# Designing an antibody Fv against a PqqD family protein

The site on this bacterial PqqD family protein poses a mixed chemical problem. An exposed strand offers backbone groups that need hydrogen-bond partners, hydrophobic side chains lie on either side of it, and the nearby loops are charged. A binder has to cover the greasy surface without stranding the polar groups.

Target sequence: MTPHDTLELSDDGFLFDHRRGASYVLNPTGVLLLKWMNQGLSQADVIHRMVETWAIDAQRASRDLAGFVQRLDNQRLLGGREN

Starting Fv: VH: QVQLVQSGAEVKKPGSSVKVSCKASGGSINNYIISWVRQAPGQGLEWMGWILPIYDKANYAQKFQGRVIITADESSNTAYMELNSLKSEDTAVYYCAKMPILSSIFIVKLRGLHLDIWGQGTMVTVSS VL: DIVLTQTPLSLPVSLGDQASISCRSSQSLVDSKGNNYLHWYLQKPGQSPKLLIYKASNRASGVPDRFSGSGSGTDFTLKISRVEAEDLGVYFCSQMFKSLRLTFGAGTKLELK

Predicted starting complex, target first:
């Protein structure tokens, strides 16, 4: 799933949802994950980038990404698109 | 109920530094943003910066960039504000105040954008 | 940064008067759902500031209903329907919208004539 197009991410990791008026702060890892998802990378491609960037194994990267995506979904920050 | 209790009044010489503490009770500081706001005698409120302790992330007012350091220590449940190169114009009451958050892995939701609980204030006097 | 301009800076009143305080923002504080991220604090003499009104019109816990907030976008008003002695002090508007950079108005001192 991809981040909603109404999201505005600043260089400092501040995220604003113009649709809902909600404010968020991401840590540096969260910023990179969101940027990669905004680039339209597949889940497999994002996991691969996580493994390379933070030297973690693929199972941990997969769990962390799934948790991040679930949090974005719970906050209605993902586009409601199938694919 | 969360309370913020600050360290006691300080008298400082110009050019020195001061470090004010802000201890939270009734909840973990990892559940808040802690803002620092000062008030010179007879003047208004001036934001200095805030910290998001769970990510160790600070954000500073432009006026104080380079002179202020805001930190937090989870083990003591305390936030700190250190102001360096003190001048007489820095004579003020220094407040900490909190904003609640909803934290998770990699992302924090801000729950209001207002400061609901304030510390009692710490008078810092800078005199020659 | 977003500048907040309060008027008046001093508001002399008699007890029982209505009082009205204005806060103007240099940028809009409204979101797409109509929420306005402008807050009001009261600092009584010798005390820390305390939250009075949040998001333009919502009274904080324990705040009497003689206090009301209104406004949208850039223009906001705090009203006190009948001033009591405990209402005297300095009123500040505040915002932290989008950029998470906190700013305050200069304050309005509500004082007896």
């Amino acid at each position: 799933m991809t981040p909603h197009d109404t999201l505005e991410l600043s260089d400092d990791g501040f995220l604003f949802d113009h649709r809902r008026g909600a404010s968020y702060v991401l840590n540096p890892t969260g910023v990179l994950l969101l940027k990669w998802m905004n680039q339209g990378l597949s889940q497999a491609d994002v996991i691969h980038r996580m493994v390379e960037t933070w030297a973690i194994d693929a199972q941990r990267a997969s769990r962390d990404l799934a948790g991040f995506v679930q949090r974005l979904d719970n906050q209605r920050l993902l586009g409601g698109r199938e694919n | 109920q969360v309370q913020l209790v600050q360290s006691g009044a300080e008298v400082k010489k110009p050019g020195s530094s001061v470090k004010v503490s802000c201890k939270a009770s009734g909840g973990s500081i990892n559940n808040y943003i802690i803002s620092w706001v000062r008030q010179a005698p007879g003047q208004g409120l001036e934001w200095m910066g805030w910290i998001l302790p769970i990510y160790d992330k600070a954000n500073y007012a432009q006026k104080f960039q380079g002179r202020v350091i805001i930190t937090a220590d989870e083990s003591s449940n305390t936030a700190y504000m250190e102001l360096n190169s003190l001048k007489s114009e820095d004579t003020a009451v220094y407040y900490c105040a909190k904003m609640p958050i909803l934290s998770s892995i990699f992302i924090v939701k801000l729950r209001g954008l207002h400061l609901d609980i304030w510390g009692q204030g710490t008078m810092v006097t800078v005199s020659s | 940064d977003i500048v907040l301009t309060q008027t008046p800076l001093s508001l002399p009143v008699s007890l029982g008067d209505q009082a009205s305080i204005s806060c103007r923002s240099s940028q809009s504080l409204v979101d797409s759902k109509g929420n306005n991220y402008l807050h009001w604090y009261l600092q009584k003499p010798g005390q820390s500031p305390k939250l009075l009104i949040y998001k333009a019109s919502n009274r904080a816990s324990g705040v009497p209903d003689r206090f009301s907030g209104s406004g949208s976008g850039t223009d906001f008003t705090l009203k006190i329907s009948r001033v009591e002695a405990e209402d005297l002090g300095v009123y500040f508007c505040s915002q932290m919208f989008k950029s998470l950079r906190l700013t305050f108005g200069a304050g309005t001192k509500l004082e007896l004539k």

The complexes described here are computer models, and every binding outcome is predicted from them rather than measured. Binder residues carry H: for the heavy chain or L: for the light chain, while target residues have no prefix. Numbering is sequential along each chain.

At the start, CDR-H3 runs along the target's backbone at Ser23, Val25 and Asn27. CDR-H2 covers Phe14 and Val25, CDR-L3 meets Phe14 and Phe16, and CDR-L1 faces His18 through Gly21. Each design is built on and compared with the reference, meaning the best design so far.

## Design 1

With H:Ile107→Leu + L:Ser32→Ala, predicted binding is reduced. In CDR-H3, leucine still touches Tyr24 and Leu26 but trades Phe68 for Arg71. In CDR-L1, alanine lacks serine's hydroxyl, and the hydrogen bonds to the His18 and Arg19 backbone disappear. Either loss could be responsible, and the starting Fv remains the reference.

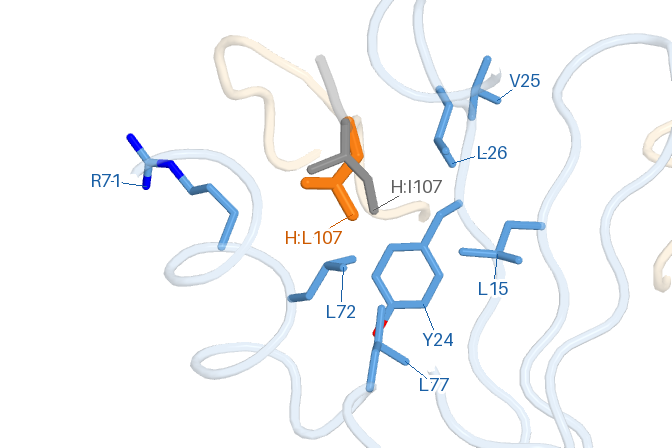
H:Ile107→Leu near Tyr24, Leu26 and Arg71, with the old side chain gray, the new one orange and target residues blue. Here and below, any dashes link polar atoms that lie close in one sampled model; some don't hold up in repeat predictions, and the text doesn't count them.

## Design 2

H:Lys57→Tyr + H:Lys109→Tyr gives much lower predicted affinity. In the reference, H:Lys57 hydrogen-bonds to the Asp12 backbone while lying across Phe14 and Val25, and H:Lys109 rests on Tyr24 and bonds to Gln75. Rigid rings might struggle to copy these flexible chains, but the variant has no reliable pose to show which substitution matters.

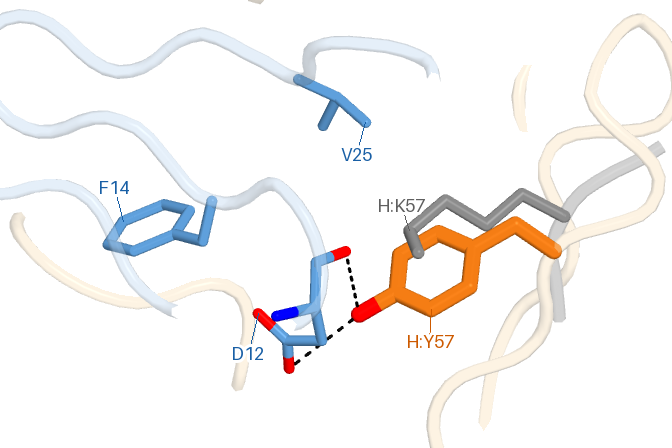
H:Lys57→Tyr beside Asp12, Phe14 and Val25.

## Design 3

For H:Lys109→Leu + H:Leu110→Ala, predicted binding is greatly reduced. The complex cannot be modeled with confidence, so the old CDR-H3 contacts are the only guide. Leucine cannot make lysine's side-chain hydrogen bond to Gln75, and alanine would cover less of Ser23 and Val25 than H:Leu110 does.

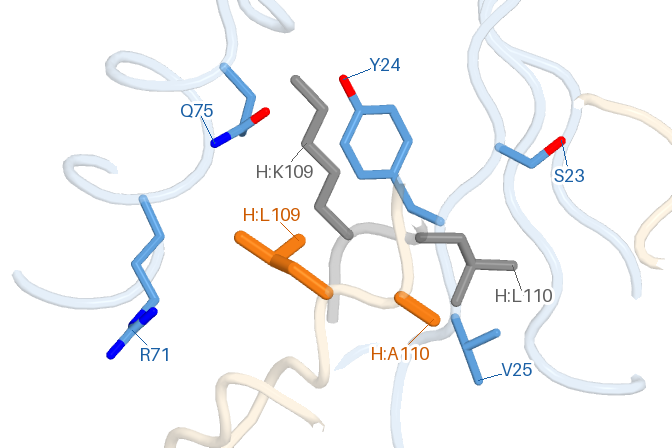
H:Lys109→Leu + H:Leu110→Ala with Ser23, Tyr24, Val25 and Gln75.

## Design 4

H:Leu102→Asp improves predicted binding and becomes the reference. Neither side chain at this CDR-H3 position makes a persistent target contact, although elsewhere L:Lys33 now touches Arg19. A negative charge may suit the neighborhood of Arg71, or aspartate may favor a useful loop shape, but direct contacts do not explain the gain.

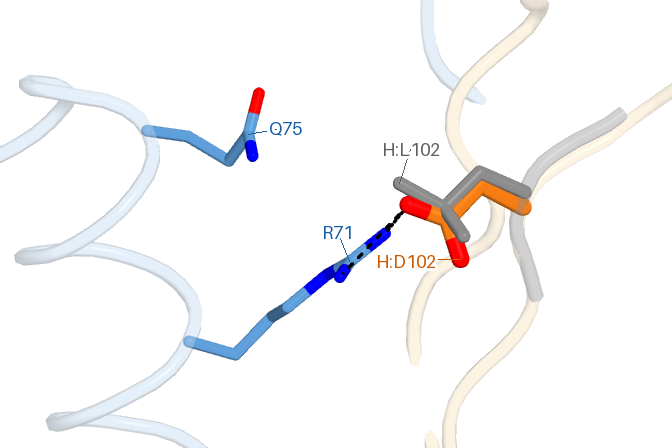
H:Leu102→Asp shown with Arg71 and Gln75.

## Design 5

Combining H:Ser104→Thr + H:Val108→Phe + L:Tyr37→Ala + L:Phe97→Leu makes predicted affinity much lower. No dependable pose emerges. The original residues contact Arg71, the Val25 backbone, Gly21 and Phe16, respectively. A bulky ring might disturb the backbone pairing of CDR-H3, while the smaller light-chain residues might leave gaps, and these effects cannot be separated.

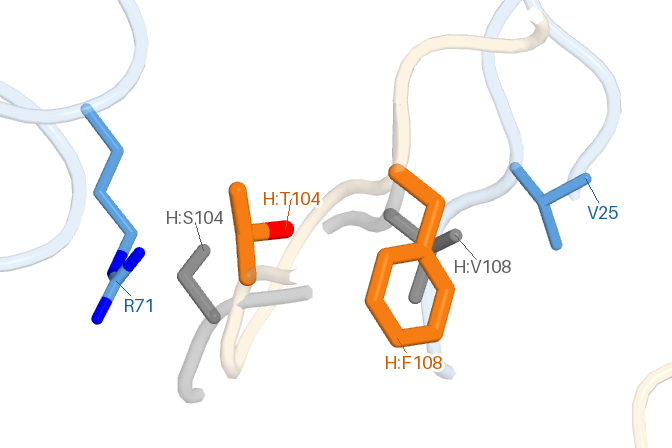
H:Val108→Phe + H:Ser104→Thr with Val25 and Arg71.

## Design 6

After H:Asp102→Phe + L:Tyr37→Ala + L:Lys98→Arg + L:Leu100→Ile, predicted binding is reduced. L:Arg98 keeps Phe16, exchanges His18 for Gly21 and adds a backbone hydrogen bond with Ser23, while L:Ile100 stays on Phe14. However, L:Ala37 loses tyrosine's packing and hydrogen bond at Gly21, and L:Lys33 leaves Arg19. Together with removal of the helpful aspartate, these losses plausibly outweigh the new contacts. Design 4 remains the reference.

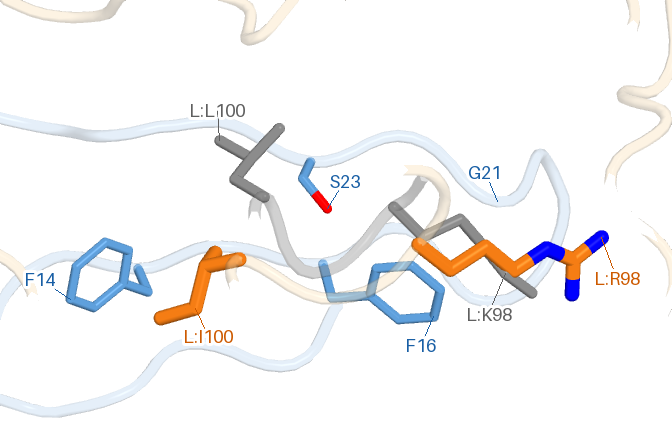
L:Lys98→Arg + L:Leu100→Ile near Phe14, Phe16, Gly21 and Ser23, with the old binder laid onto the new pose.

## Design 7

H:Lys109→Tyr + L:Leu100→Phe yields higher predicted affinity, and both substitutions are carried forward. H:Tyr109 lies against Tyr24 and Gln75 without lysine's hydrogen bond. In CDR-L3, L:Phe100 keeps Phe14 and also reaches Ser23.

Elsewhere, L:Asp31 gains contact with Arg20 and L:Phe97 with Gly21, while L:Lys33 leaves Arg19. The hydrogen bonds from L:Ser32 to His18 and from L:Tyr37 to Gly21 are lost. Broader aromatic packing seems to compensate, though neither ring can be credited alone.

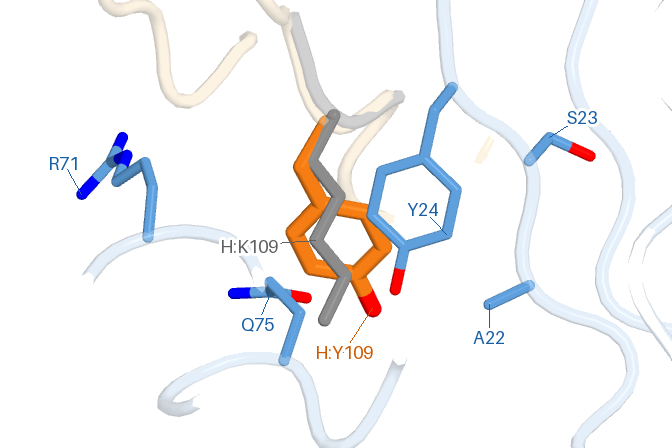
H:Lys109→Tyr beside Tyr24, Arg71 and Gln75.

## Design 8

H:Tyr55→Trp reduces predicted binding. Both rings at this CDR-H2 position sit against Val25, Leu26 and Asn27, so the contacts offer no clear explanation. The larger indole may simply fit this surface less well than a single ring.

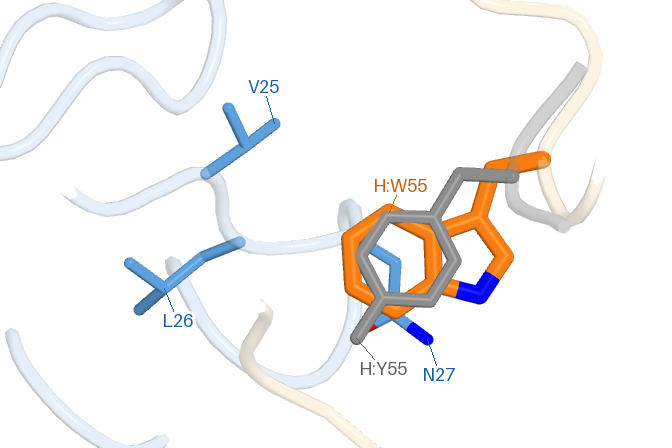
H:Tyr55→Trp against Val25, Leu26 and Asn27.

## Design 9

H:Ile105→Pro leaves predicted binding essentially unchanged. The backbone hydrogen bond with Asn27 survives, although neighboring H:Phe106 loses touch with Gly30. This CDR-H3 position appears to work through its main chain and to tolerate proline's restricted geometry. Design 7 stays the reference.

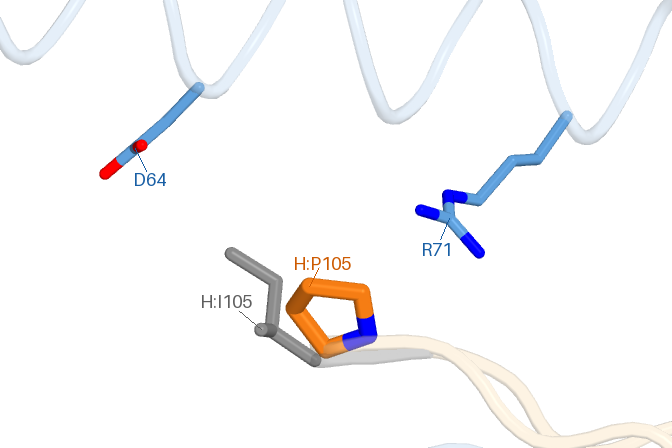
H:Ile105→Pro shown with Asp64 and Arg71.

## Design 10

With H:Tyr55→Asn + L:Lys98→Arg, predicted affinity is far lower. The binder's placement becomes uncertain. Small, polar asparagine is probably a poor replacement for a ring spanning Val25 to Asn27, but the change at L:Lys98, which rests on Phe16 in the reference, may also contribute.

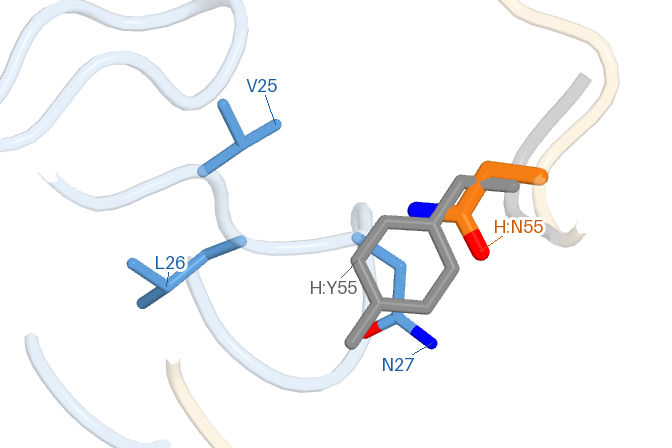
H:Tyr55→Asn near Val25, Leu26 and Asn27, with the variant laid onto the earlier design's pose.

## Design 11

H:Tyr109→Leu on its own sharply reduces predicted binding. Leucine retains Tyr24 but no longer reaches Gln75. In CDR-L1, L:Asp31 also loses Arg20, and L:Ser32 loses its hydrogen bond to Arg19. Since lysine and tyrosine both reach Gln75, this position seems to prefer a long side chain with a polar end.

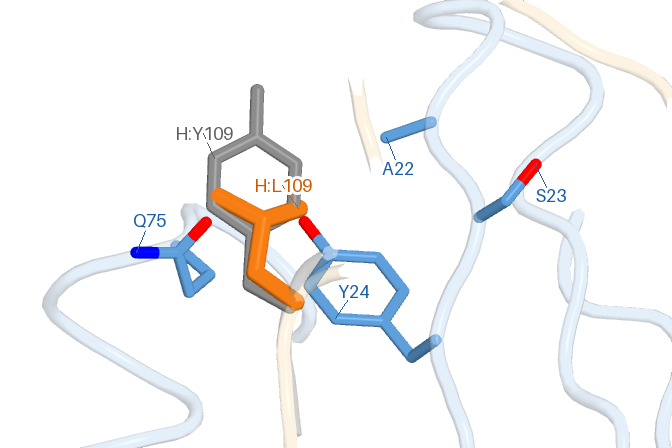
H:Tyr109→Leu with Ala22, Ser23, Tyr24 and Gln75.

## Design 12

The pair H:Leu52→Ile + H:Tyr55→Arg gives much lower predicted affinity. There is no trustworthy pose to inspect. Both original CDR-H2 residues lean on Val25, so moving a branch point at one and replacing a ring with a charged chain at the other could spoil a shared hydrophobic patch.

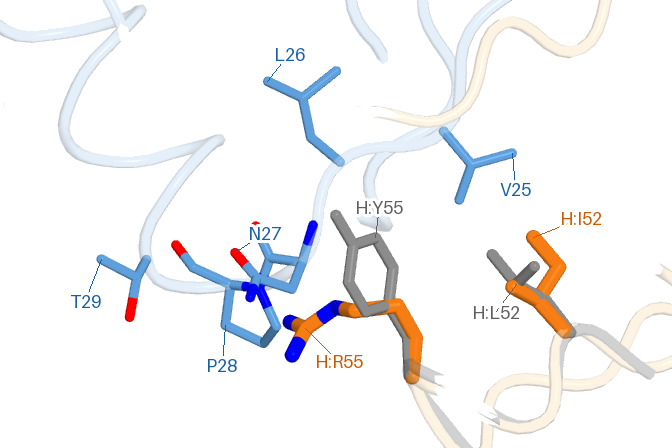
H:Tyr55→Arg + H:Leu52→Ile near Val25 through Thr29, with the variant laid onto the earlier design's pose.

## Design 13

With H:Lys57→Ile, predicted binding is greatly reduced. Isoleucine still touches Phe14 and Val25 but cannot supply the hydrogen bond to the Asp12 backbone. Farther away, L:Phe97 loses Gly21, and L:Lys33 is no longer close to the like-charged Arg20. Lysine probably suits this spot because its hydrocarbon stem packs while its amine bonds. That would also fit design 2, where tyrosine replaces it.

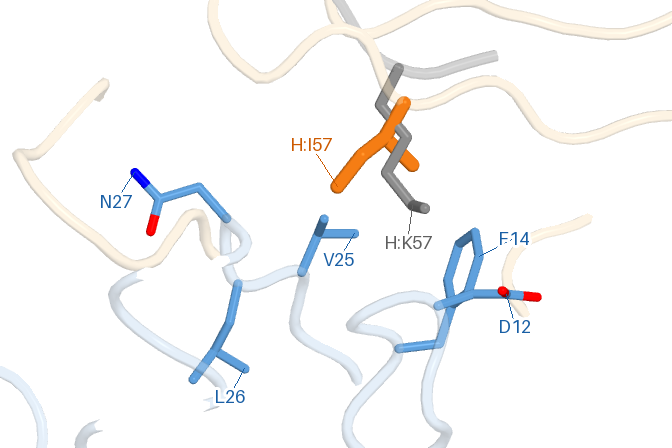
H:Lys57→Ile beside Asp12, Phe14 and Val25.

## Design 14

H:Phe106→Leu + H:Val108→Tyr leads to far lower predicted affinity, and the model settles on no convincing arrangement. In the reference, H:Phe106 nestles among the helical residues Thr29, Gly30, Leu33, Asp64 and Phe68, a space leucine would probably underfill. Tyrosine also adds bulk where H:Val108 pairs with the Val25 backbone, so either change could be at fault.

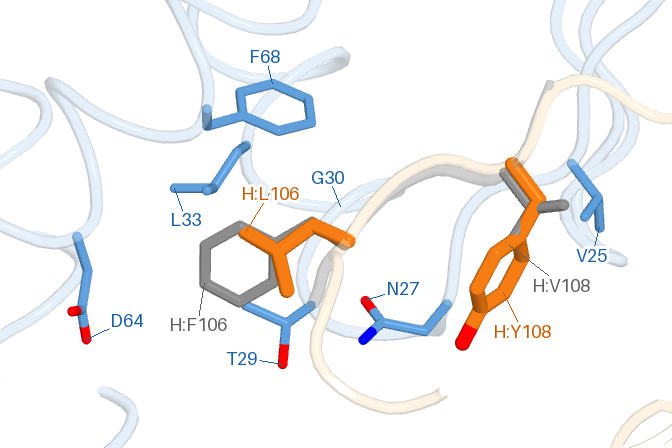
H:Phe106→Leu + H:Val108→Tyr with Val25, Asn27, Leu33 and Phe68.

## Design 15

For H:Phe106→Tyr + L:Phe100→Arg, predicted binding is strongly reduced. New hydrogen bonds do form: H:Tyr106 keeps the old contacts and bonds to Asp64, and H:Arg111 bonds to the Arg20 and Gly21 backbone. But L:Arg100 loses Ser23, H:Ile107 loses Phe68, and CDR-L1 gives up contacts with Arg19 and Arg20. Placing polar groups in hydrophobic surroundings may cost more than the added bonds return.

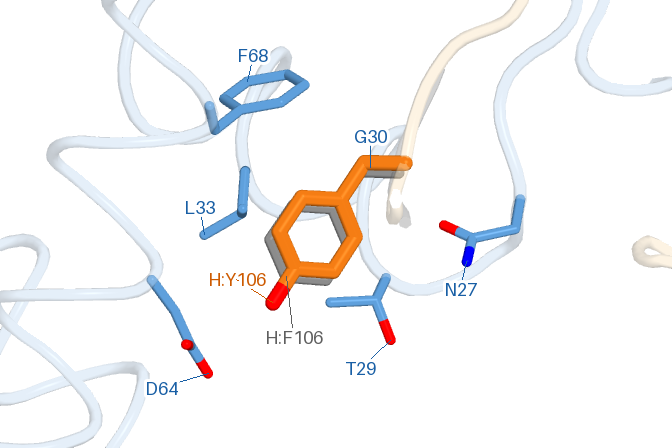
H:Phe106→Tyr among Thr29, Gly30, Leu33, Asp64 and Phe68.

## Design 16

H:Ser103→Asp + H:Val108→Gly + L:Phe97→Leu + L:Lys98→Arg results in much lower predicted affinity. The bound geometry is unresolved. H:Ser103 only grazes Arg71 in the reference, whereas H:Val108 pairs with Val25 and both light-chain residues cover Phe16. Glycine could loosen the paired strand, and the CDR-L3 changes could uncover Phe16, but no single cause is isolated.

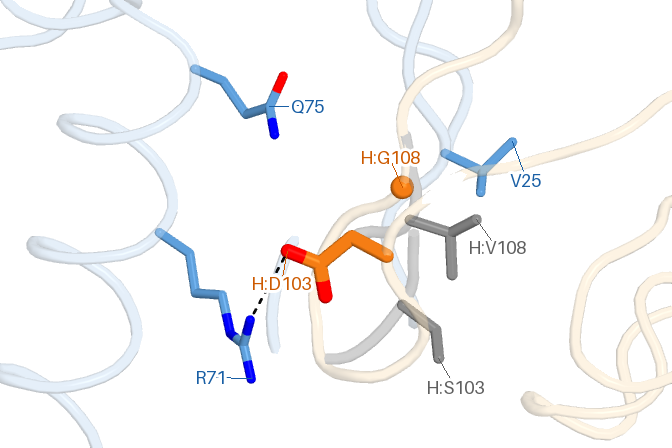
H:Val108→Gly + H:Ser103→Asp with Val25, Arg71 and Gln75.

## Design 17

L:Phe100→Asn greatly reduces predicted binding. Asparagine touches Phe14 but misses Ser23, and CDR-L1 again loses contacts with Arg19 and Arg20. New contacts from H:Leu110 to Tyr24 and from H:Arg111 to the Arg20 backbone do not compensate. The likely preference is for a large hydrophobic side chain, consistent with the arginine result in design 15.

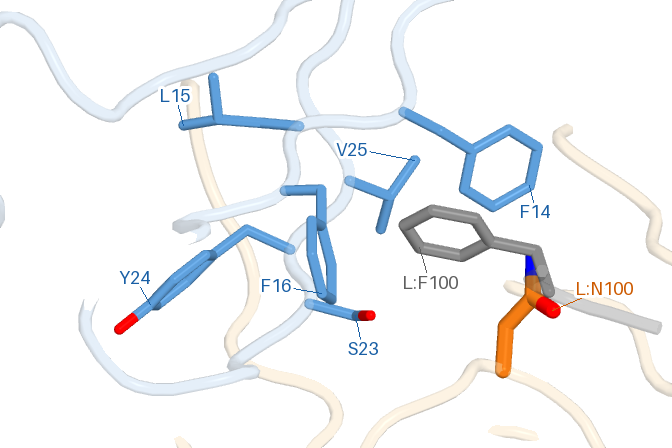
L:Phe100→Asn near Phe14, Leu15, Phe16 and Ser23.

## Design 18

With H:Tyr55→Phe + H:Ile105→Pro + L:Ser32→Trp + L:Tyr37→Lys, predicted binding is improved over design 7, and all four are kept. H:Phe55 covers Val25 to Asn27 without a hydroxyl. H:Pro105 preserves the backbone bond with Asn27, while H:Phe106 again loses Gly30.

In CDR-L1, L:Trp32 replaces a hydrogen bond to Arg19 with packing, a common role for an indole beside arginine. L:Lys37 bonds to the backbone of Gly21, a residue that tyrosine only brushes in design 7, and L:Asp31 also gains contact there. Proline alone is neutral in design 9, so the other changes are likelier sources of the gain, though their shares are unknown.

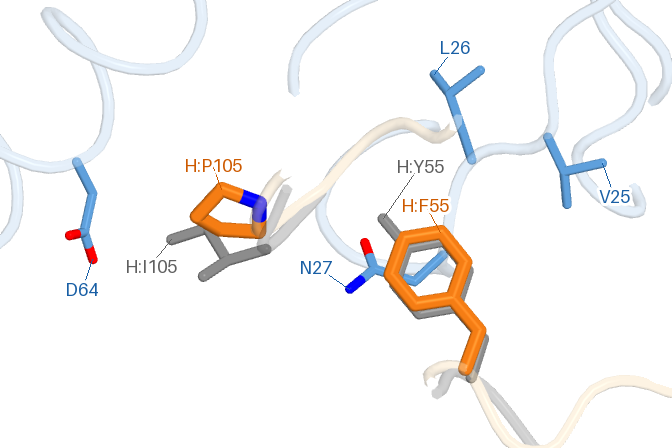
H:Tyr55→Phe + H:Ile105→Pro with Val25, Leu26, Asn27 and Asp64.

## The resulting Fv and what the target favors

Design 18 is the best overall, with a confidently modeled interface and much higher predicted affinity than the start. It carries H:Tyr55→Phe + H:Leu102→Asp + H:Ile105→Pro + H:Lys109→Tyr + L:Ser32→Trp + L:Tyr37→Lys + L:Leu100→Phe.

Final Fv: VH: QVQLVQSGAEVKKPGSSVKVSCKASGGSINNYIISWVRQAPGQGLEWMGWILPIFDKANYAQKFQGRVIITADESSNTAYMELNSLKSEDTAVYYCAKMPIDSSPFIVYLRGLHLDIWGQGTMVTVSS VL: DIVLTQTPLSLPVSLGDQASISCRSSQSLVDWKGNNKLHWYLQKPGQSPKLLIYKASNRASGVPDRFSGSGSGTDFTLKISRVEAEDLGVYFCSQMFKSFRLTFGAGTKLELK

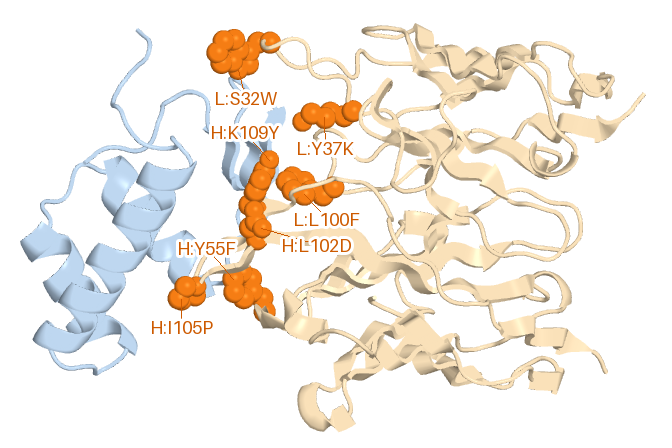
The final complex, with the target pale blue, the binder pale orange and side chains that differ from the start as orange spheres.

The predictions favor a CDR-H3 that pairs its backbone with Asn27, Val25 and Ser23 through H:Phe106, H:Val108 and H:Leu110, with hydrophobic H:Phe106 and H:Ile107 reaching Phe68. They prefer tyrosine to leucine at H:109 against Tyr24, although its Gln75 contact is absent from the final model. Aspartate is favored at H:102 despite making no lasting contact.

Around that strand, the favored designs have a single aromatic ring at H:55, lysine at H:57 for the Asp12 backbone, and phenylalanine at L:100 over Phe14. Tryptophan at L:32 and lysine at L:37 appear to suit Arg19 and Gly21, with support only as part of a combination.

The clearest things to avoid are tryptophan at H:55, isoleucine at H:57, leucine at H:109 and a small polar residue at L:100. Combined substitutions also caution against changing H:Phe106 or putting an aromatic residue or glycine at H:108. In these models, extra hydrogen bonds are no dependable replacement for well-fitted hydrophobic packing.